# Replacements in a Nanobody Against a VOC Family Protein

The target is a VOC family protein from Streptomyces, and the sequence given may be one domain of it.

Target sequence: MLGDSRGSSGDSVDDIDRAVGELAARGVVFERYEAFDQDAKGIAREAPGPAIAWFKDPAGNIVSVLQPNGT

Starting nanobody, numbered sequentially from its first residue: QVQLVESGGGSVQAGGSLRLSCAASGKTDLIRGMGWFRQAPGKEREGVAALRTSDGSTYYADSVKGRFTVSLDNAKNTVYLQMNSLKPEDTALYYCAASHYFSGKLPFKLPYEYWGQGTQVTVSA

Modelled complex:
């Protein structure tokens, strides 16, 4: 029987600016897409979507880091 | 984080109709775009239809305009592709895909993160 407990995990984060900064400091390269409005860190913040950035995992898959609001 | 399950594929005679479904589960409130793609043997995957979830705007490949309709049932988190006047060239493996980001400029070139396993549509002459 699983409780509804939650540790910080996966690609959801409490503070995307901090998370992206920490990952970049570890050498993660965030993807930039020419048609998107992304800040210098690669974070897109277009409402009503979440703040989000993308990078590739070691296998080359696209993975996001996002800040869900209201949880 | 998000799972997509397609259904509704099958075989149909030319001129017939078929409706595909794509049920989304998981953290779906952050999905901003849904799309249908298809790939026939020996061909590149192509976008078919896309939908912006915030306002329901729809986008279609020229090859399917007037015949296919994409729609969203928000209560069920399910996107449909109604395919009418089917032709043998519509035969393909159809995929549902979802993205946290949407732009109407390039609706088939978004960073679609989530993909279903595909459902086969076969249209016989």
């Amino acid at each position: 029987m699983l409780g509804d407990s939650r540790g910080s995990s996966g690609d959801s984060v409490d503070d995307i600016d901090r998370a992206v900064g920490e990952l970049a400091a570890r050498g993660v390269v965030f993807e930039r897409y020419e048609a998107f409005d992304q800040d210098a860190k690669g974070i897109a913040r277009e409402a009503p979507g979440p703040a989000i950035a993308w990078f590739k995992d070691p296998a080359g898959n696209i993975v996001s880091v996002l800040q869900p609001n209201g949880t | 984080q998000v799972q997509l399950v397609e259904s509704g594929g099958g075989s149909v005679q030319a001129g017939g109709s078929l409706r595909l479904s794509c049920a989304a589960s998981g953290k779906t409130d952050l999905i901003r775009g849904m799309g249908w793609f298809r790939q026939a043997p020996g061909k590149e995957r192509e976008g078919v239809a896309a939908l912006r979830t915030s306002d329901g705007s729809t986008y279609y490949a020229d090859s399917v305009k007037g015949r296919f309709t994409v729609s969203l049932d928000n209560a069920k988190n399910t996107v449909y592709l109604q395919m009418n006047s089917l032709k043998p060239e519509d035969t393909a493996l159809y995929y549902c895909a979802a993205s946290h980001y949407f732009s109407g400029k390039l609706p088939f070139k978004l960073p679609y993160e989530y993909w279903g396993q595909g459902t086969q549509v076969t249209v016989s002459a």

Structures and outcomes alike are computed here: each verdict condenses how a structure prediction model sees the interface, and none is a laboratory result.

## Y114S

The first step replaces Tyr114, near the end of the binder's CDR3, with serine. In the starting design, which serves as the first template, this tyrosine makes no lasting contact with the target. The variant ranks lower, so the template stays as it is. The model finds no confident placement for Ser114. Serine is much smaller than tyrosine and has no aromatic ring, so the loss of bulk at the edge of the interface may contribute, although the contacts alone do not explain the result.

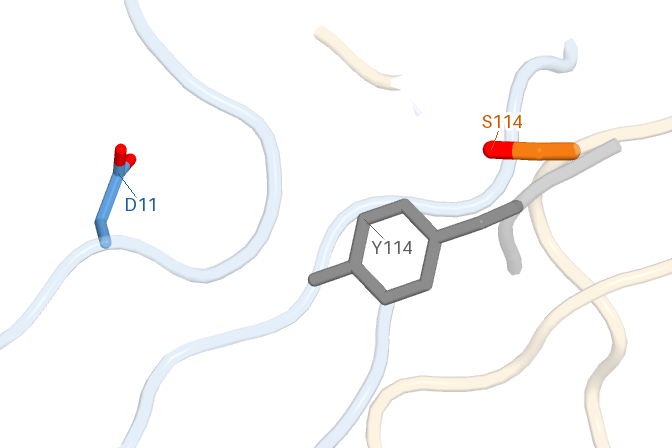
Close-up of Y114S, with the old side chain in gray, the new one in orange and the target's Asp11 in blue. Dashes in these pictures mark polar contacts in a single prediction; some don't hold up in repeat predictions, and the text doesn't count them.

## Y101V

Tyr101, in the binder's CDR3, lies against the target's Phe36, Ala44, Glu46 and Trp54 and hydrogen-bonds to Glu46. This step replaces it with valine. The variant ranks far higher and becomes the new template. Val101 keeps only Phe36 and Trp54, while the binder's Ser103 now meets Phe36 and its Leu106 meets Glu34; the binder's Leu30 loses Pro68. A likely reason is that a compact, nonpolar side chain suits the target's aromatic pair better than a large one carrying a hydroxyl, even at the cost of a hydrogen bond.

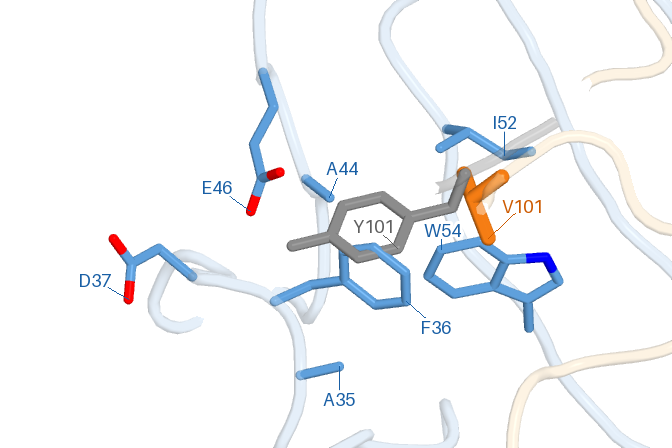
Close-up of Y101V with the target's Ala35, Phe36, Asp37, Ala44, Glu46, Ile52 and Trp54.

## F102Q + Y114N

Two CDR3 residues change together. Phe102 only grazes the target's Phe36, and Tyr114 now rests on the target's Ser9; glutamine replaces the first and asparagine the second. The pair is predicted to be strongly damaging, and the template is kept. Gln102 still only grazes Phe36, while Asn114 hydrogen-bonds to Ser8. Nearby, the binder's Val101 gains Ile52, and its Glu113 turns to Trp54, giving up Val63 and its hydrogen bonds to the backbone of Gly10 and Ser64. Both replacements exchange an aromatic ring for a polar amide, which may cost more than the new hydrogen bonds return, but the step cannot say which of the two matters more.

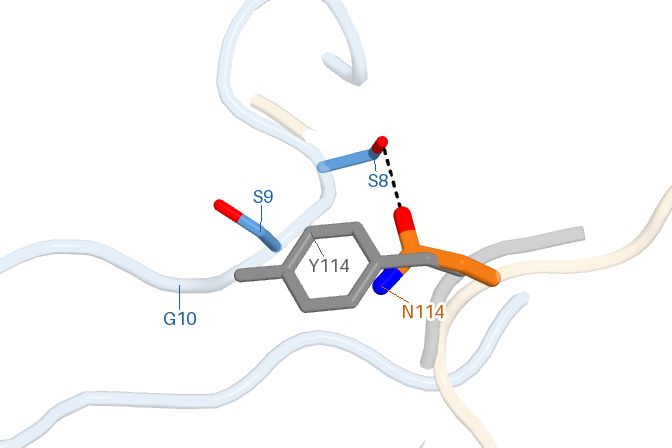
Close-up of Y114N with the target's Ser8, Ser9 and Gly10.

## L106K

Leu106, in the binder's CDR3, sits against the target's Glu34, an acidic residue. Lysine takes its place. Predicted binding is essentially unchanged, and the template is not updated. Lys106 forms a salt bridge with Glu34, as its positive charge allows, but the pose of the complex shifts as well. The gain from pairing charges is probably offset by the loss of leucine's nonpolar surface or by that shift.

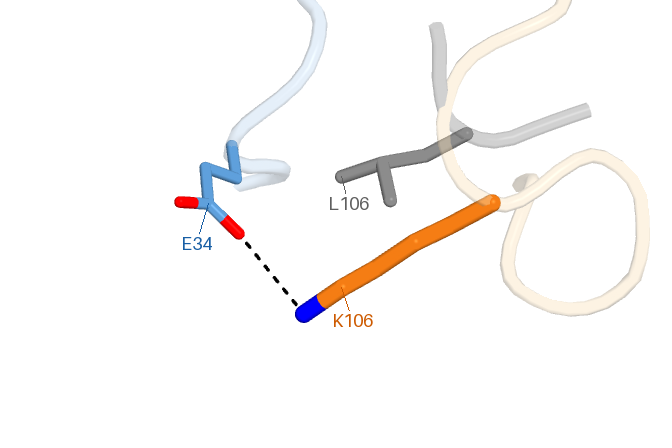
Close-up of L106K with the target's Glu34.

## S103L + Y114Q

Ser103 touches the target's Phe36, and Tyr114 rests on Ser9. Leucine replaces the serine and glutamine the tyrosine. This variant is expected to be a much weaker binder, and the template stands. Leu103 reaches both Ala35 and Phe36, whereas Gln114 merely brushes Ser9; the binder's Glu113 gains Trp54 and loses Val63. The extra nonpolar contact from leucine does not rescue the design. The loss of the ring at 114 is a plausible contributor, though a poor fit of the bulkier Leu103 cannot be excluded.

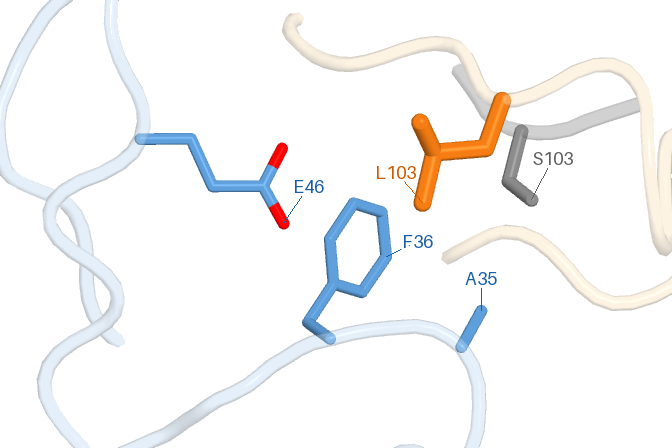
Close-up of S103L with the target's Ala35, Phe36 and Glu46.

## V101I + S103A

Here both CDR3 changes are small. Val101 lies against the target's Phe36 and Trp54, and Ser103 against Phe36; isoleucine and alanine replace them. The double variant is predicted to bind more weakly, and the template does not change. Ile101 and Ala103 touch exactly the same target residues as their predecessors, so the contacts do not account for the drop. At most, the extra carbon of isoleucine may be slightly too much for the space at 101.

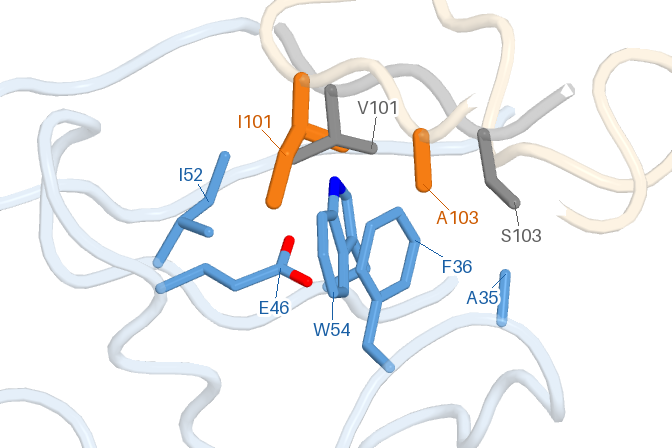
Close-up of V101I and S103A with the target's Ala35, Phe36, Glu46, Ile52 and Trp54.

## R52S + L110M

Arg52, in the binder's CDR2, has no lasting contact with the target, while Leu110, in CDR3, rests on the target's Phe36. Serine replaces the arginine and methionine the leucine. The variant ranks higher, and both replacements enter the template. Ser52 is as detached as Arg52 was, and Met110 stays on Phe36. Elsewhere, the binder's Val101 adds Ile52 and its Leu106 adds Ala35. Methionine's flexible, nonpolar chain may help the loop settle against Phe36, but the two changes are not separated, so neither can claim the gain.

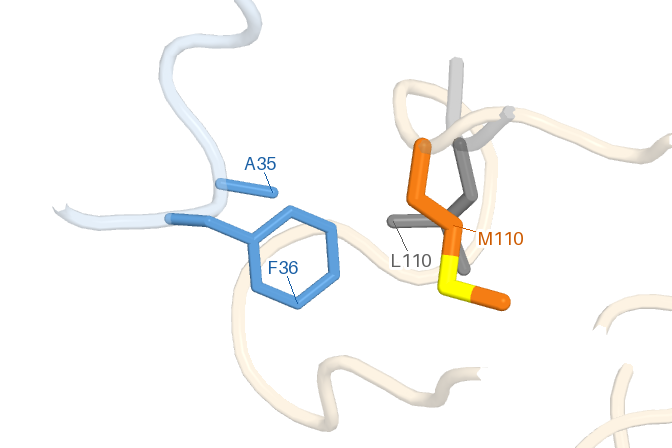
Close-up of L110M with the target's Ala35 and Phe36.

## Y112D + Y114R

Tyr112 only skims the target's Ile62, and in the current template Tyr114 has no lasting contact. Aspartate and arginine replace these two CDR3 tyrosines. The pair ranks far lower, and the template is retained. Neither new side chain is placed with confidence. Two aromatic rings give way to two charged groups at once, a drastic change in character that probably disturbs this end of the loop; which replacement does more harm remains open.

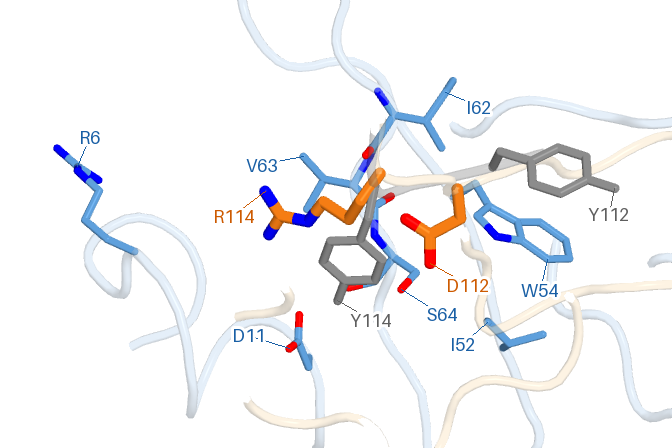
Close-up of Y112D and Y114R, the variant laid onto the earlier design's pose, with the target's Arg6, Asp11, Ile52, Trp54, Ile62, Val63 and Ser64.

## L106M + P111F

Leu106 lies on the target's Glu34 and Ala35. Pro111, further along CDR3, touches Tyr33, Phe36 and Trp54. Methionine and phenylalanine replace them. Predicted binding is greatly reduced, and the template holds. The model no longer places either residue confidently. Proline is compact and stiffens the chain, and phenylalanine offers neither property, so the change at 111 is a reasonable suspect, though not an isolated one.

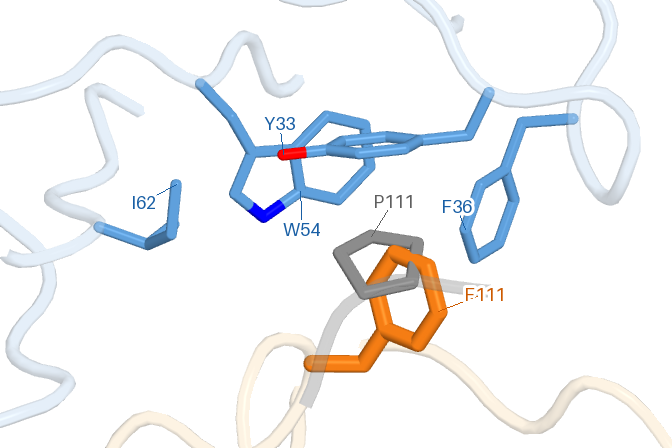
Close-up of P111F with the target's Tyr33, Phe36, Trp54 and Ile62.

## G104R + L106M

The same methionine at 106 is now paired with arginine in place of Gly104, a CDR3 residue without lasting target contact. Leu106 again starts on the target's Glu34 and Ala35. This combination is predicted to be advantageous, and both replacements join the template. Arg104 still finds no steady partner, and Met106 keeps the same two contacts as leucine. The contacts therefore do not explain the improvement, and the credit cannot be divided. The step does show that methionine at 106 is compatible with a good prediction, which makes it a less likely culprit in the previous pair.

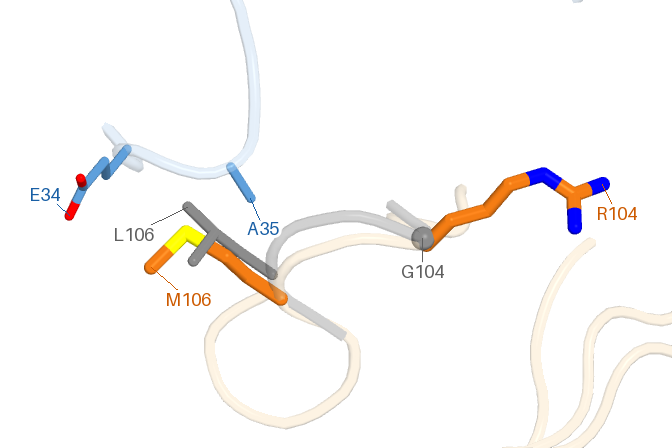
Close-up of G104R and L106M with the target's Glu34 and Ala35.

## H100R

His100, at the start of the binder's CDR3 contacts, rests on the target's Leu66. Arginine replaces it, alone. The variant is expected to be a far weaker binder, and the template stays. On paper the contacts improve: Arg100 keeps Leu66 and adds a hydrogen bond to Ser64, while the binder's Glu113 gains Val63 and a hydrogen bond to the backbone of Ser64. A longer, fully charged side chain beside a nonpolar leucine is probably the cost that these gains do not cover.

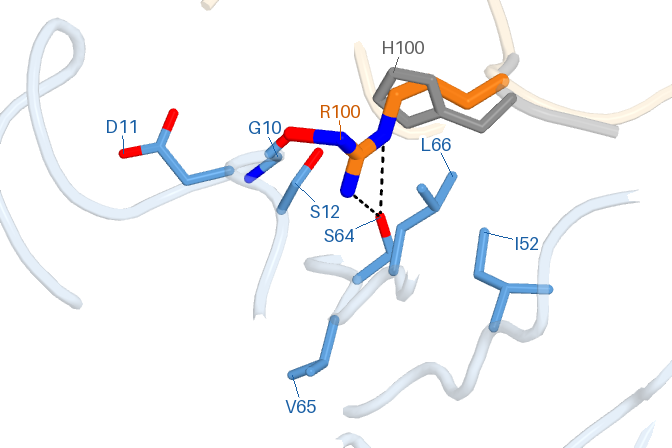
Close-up of H100R with the target's Gly10, Asp11, Ser12, Ile52, Ser64, Val65 and Leu66.

## L30Q + S103G

Leu30, in CDR1, lightly touches the target's Ser12, Leu66 and Pro68, and Ser103 lies against Phe36. Glutamine and glycine take their places. The pair ranks lower, so the template is unaltered. Gln30 keeps the same light touches, but Gly103 does little more than graze Phe36; the binder's Tyr114 gains a hydrogen bond to the backbone of Ser9. Glycine has no side chain to offer Phe36, which may explain part of the loss, while the effect of Gln30 cannot be separated.

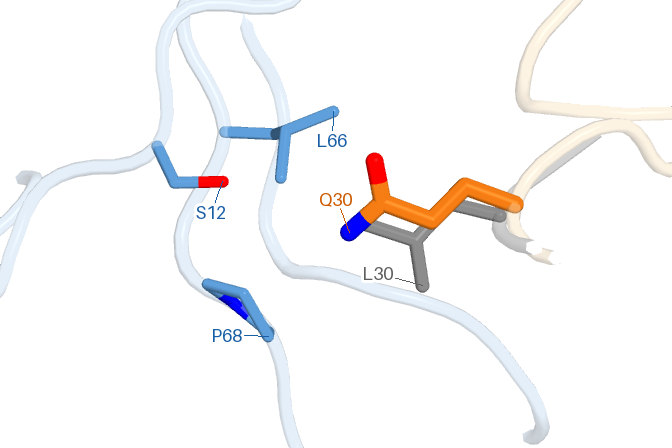
Close-up of L30Q with the target's Ser12, Leu66 and Pro68.

## K105L + P111M

Lys105 has no lasting target contact, whereas Pro111 again touches the target's Tyr33, Phe36 and Trp54. Leucine and methionine replace them. The double variant is predicted to be severely damaging, and the template is kept. Neither Leu105 nor Met111 is placed with confidence. Methionine is nonpolar like proline but far more flexible, so the loss of proline's stiffness is again a plausible cause, shared with an unknown contribution from Leu105.

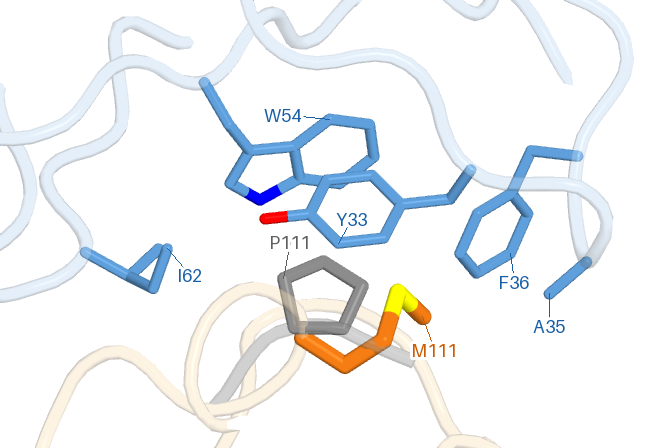
Close-up of P111M, the variant laid onto the earlier design's pose, with the target's Tyr33, Ala35, Phe36, Trp54 and Ile62.

## V101M + F102V

Val101 now lies against the target's Phe36, Ile52 and Trp54, and its neighbour Phe102 grazes Phe36. Methionine and valine replace them. Predicted binding is reduced, and the template remains. Met101 touches more of the target, adding Glu46, Gly49 and Pro50, and Val102 still grazes Phe36. The binder's Ser103 also gains a hydrogen bond to the backbone of Ala35, and its Glu113 one to Trp54. More contacts do not mean a better rank here; the longer side chain at 101 may simply fit less well than valine.

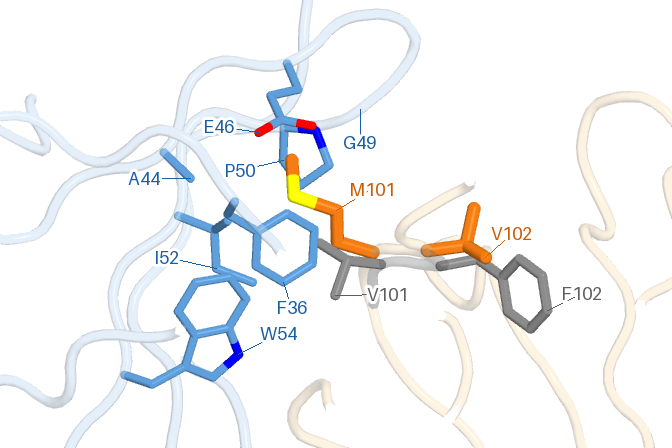
Close-up of V101M and F102V with the target's Phe36, Ala44, Glu46, Gly49, Pro50, Ile52 and Trp54.

## V101Y + M106L

This step returns two positions to their starting residues: Val101, on the target's Phe36, Ile52 and Trp54, becomes tyrosine, and Met106, on Glu34 and Ala35, becomes leucine. The variant ranks far lower, and the template is unchanged. Neither side chain receives a confident placement. The size of tyrosine is the likelier problem, since the single change from tyrosine to valine is strongly favorable, but the reversal at 106 may add to it.

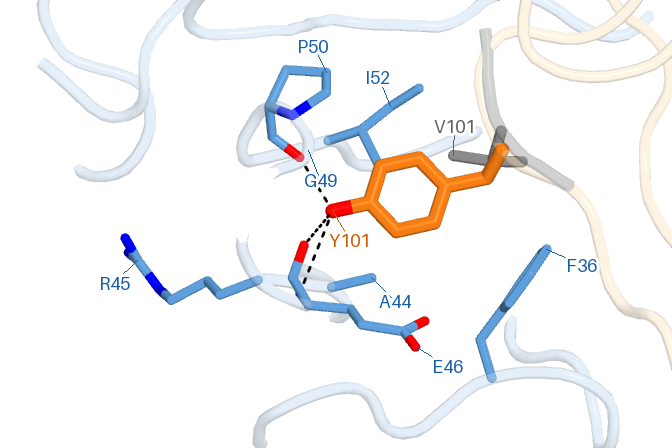
Close-up of V101Y with the target's Phe36, Ala44, Arg45, Glu46, Gly49, Pro50 and Ile52.

## Y114F

In the current template, Tyr114 rests on the target's Ser9 and hydrogen-bonds to the backbone of Gly10. Phenylalanine replaces it. The change is predicted to be tolerated, with a rank about equal to the template's, and it is not carried forward. Phe114 lacks the hydroxyl and holds no steady contact, while the binder's His100 gains Ile52 and its Glu113 hydrogen-bonds to the backbone of Ser64. These gains may balance the loss.

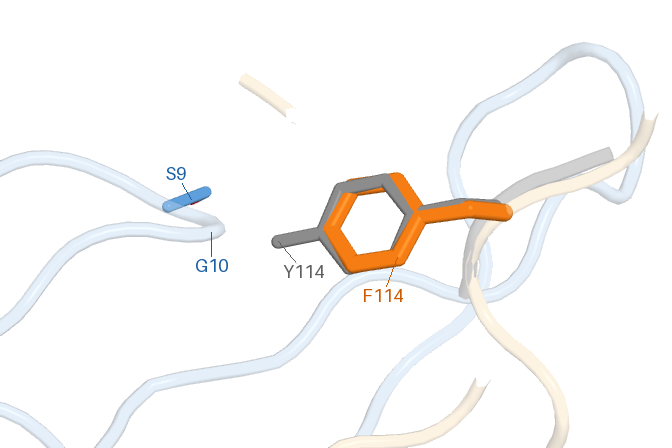
Close-up of Y114F with the target's Ser9 and Gly10.

## The Final Design

The best design combines Y101V, R52S, L110M, G104R and L106M, and it ranks far higher than the starting nanobody.

Final nanobody sequence: QVQLVESGGGSVQAGGSLRLSCAASGKTDLIRGMGWFRQAPGKEREGVAALSTSDGSTYYADSVKGRFTVSLDNAKNTVYLQMNSLKPEDTALYYCAASHVFSRKMPFKMPYEYWGQGTQVTVSA

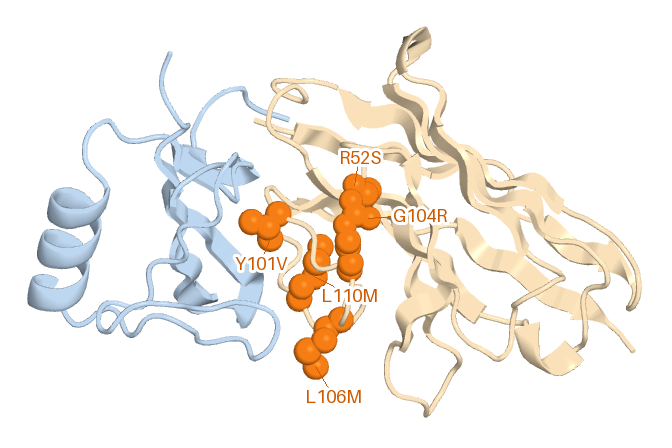
The whole final complex, with the target in pale blue, the binder in pale orange and the side chains that differ from the start as orange spheres.

## What This Target Wants From a Binder

The predictions favor a CDR3 that lays compact, mostly nonpolar side chains on the target's Phe36, Ile52 and Trp54. Position 101 is the clearest case: valine is strongly preferred to tyrosine, and isoleucine and methionine do worse, though only in pairs. Proline at 111, against Tyr33, Phe36 and Trp54, appears best left alone, since both variants that lose it fall sharply, each with a second change present.

Around this center, methionine at 110 suits Phe36, and methionine at 106 suits Glu34 and Ala35, though both arrive in favorable pairs. Lysine at 106 gains a salt bridge but no rank. Serine at 103 is the safest choice on Phe36, as leucine, alanine and glycine all appear in weaker pairs.

At the edge, histidine at 100 is favored beside Leu66, and arginine there is best avoided. Position 114 favors an aromatic ring: phenylalanine matches tyrosine, serine alone is worse, and asparagine, glutamine and arginine all appear in much weaker pairs. In the final model, the binder's Glu113 bonds to Ser9 and Ser64, and its Gln1 to Ser8; neither is varied, so their importance is untested.

Finally, added contacts are a poor guide by themselves: arginine at 100 and the pair with methionine at 101 both gain them and still rank lower. Whether any of these designs binds in reality remains unknown.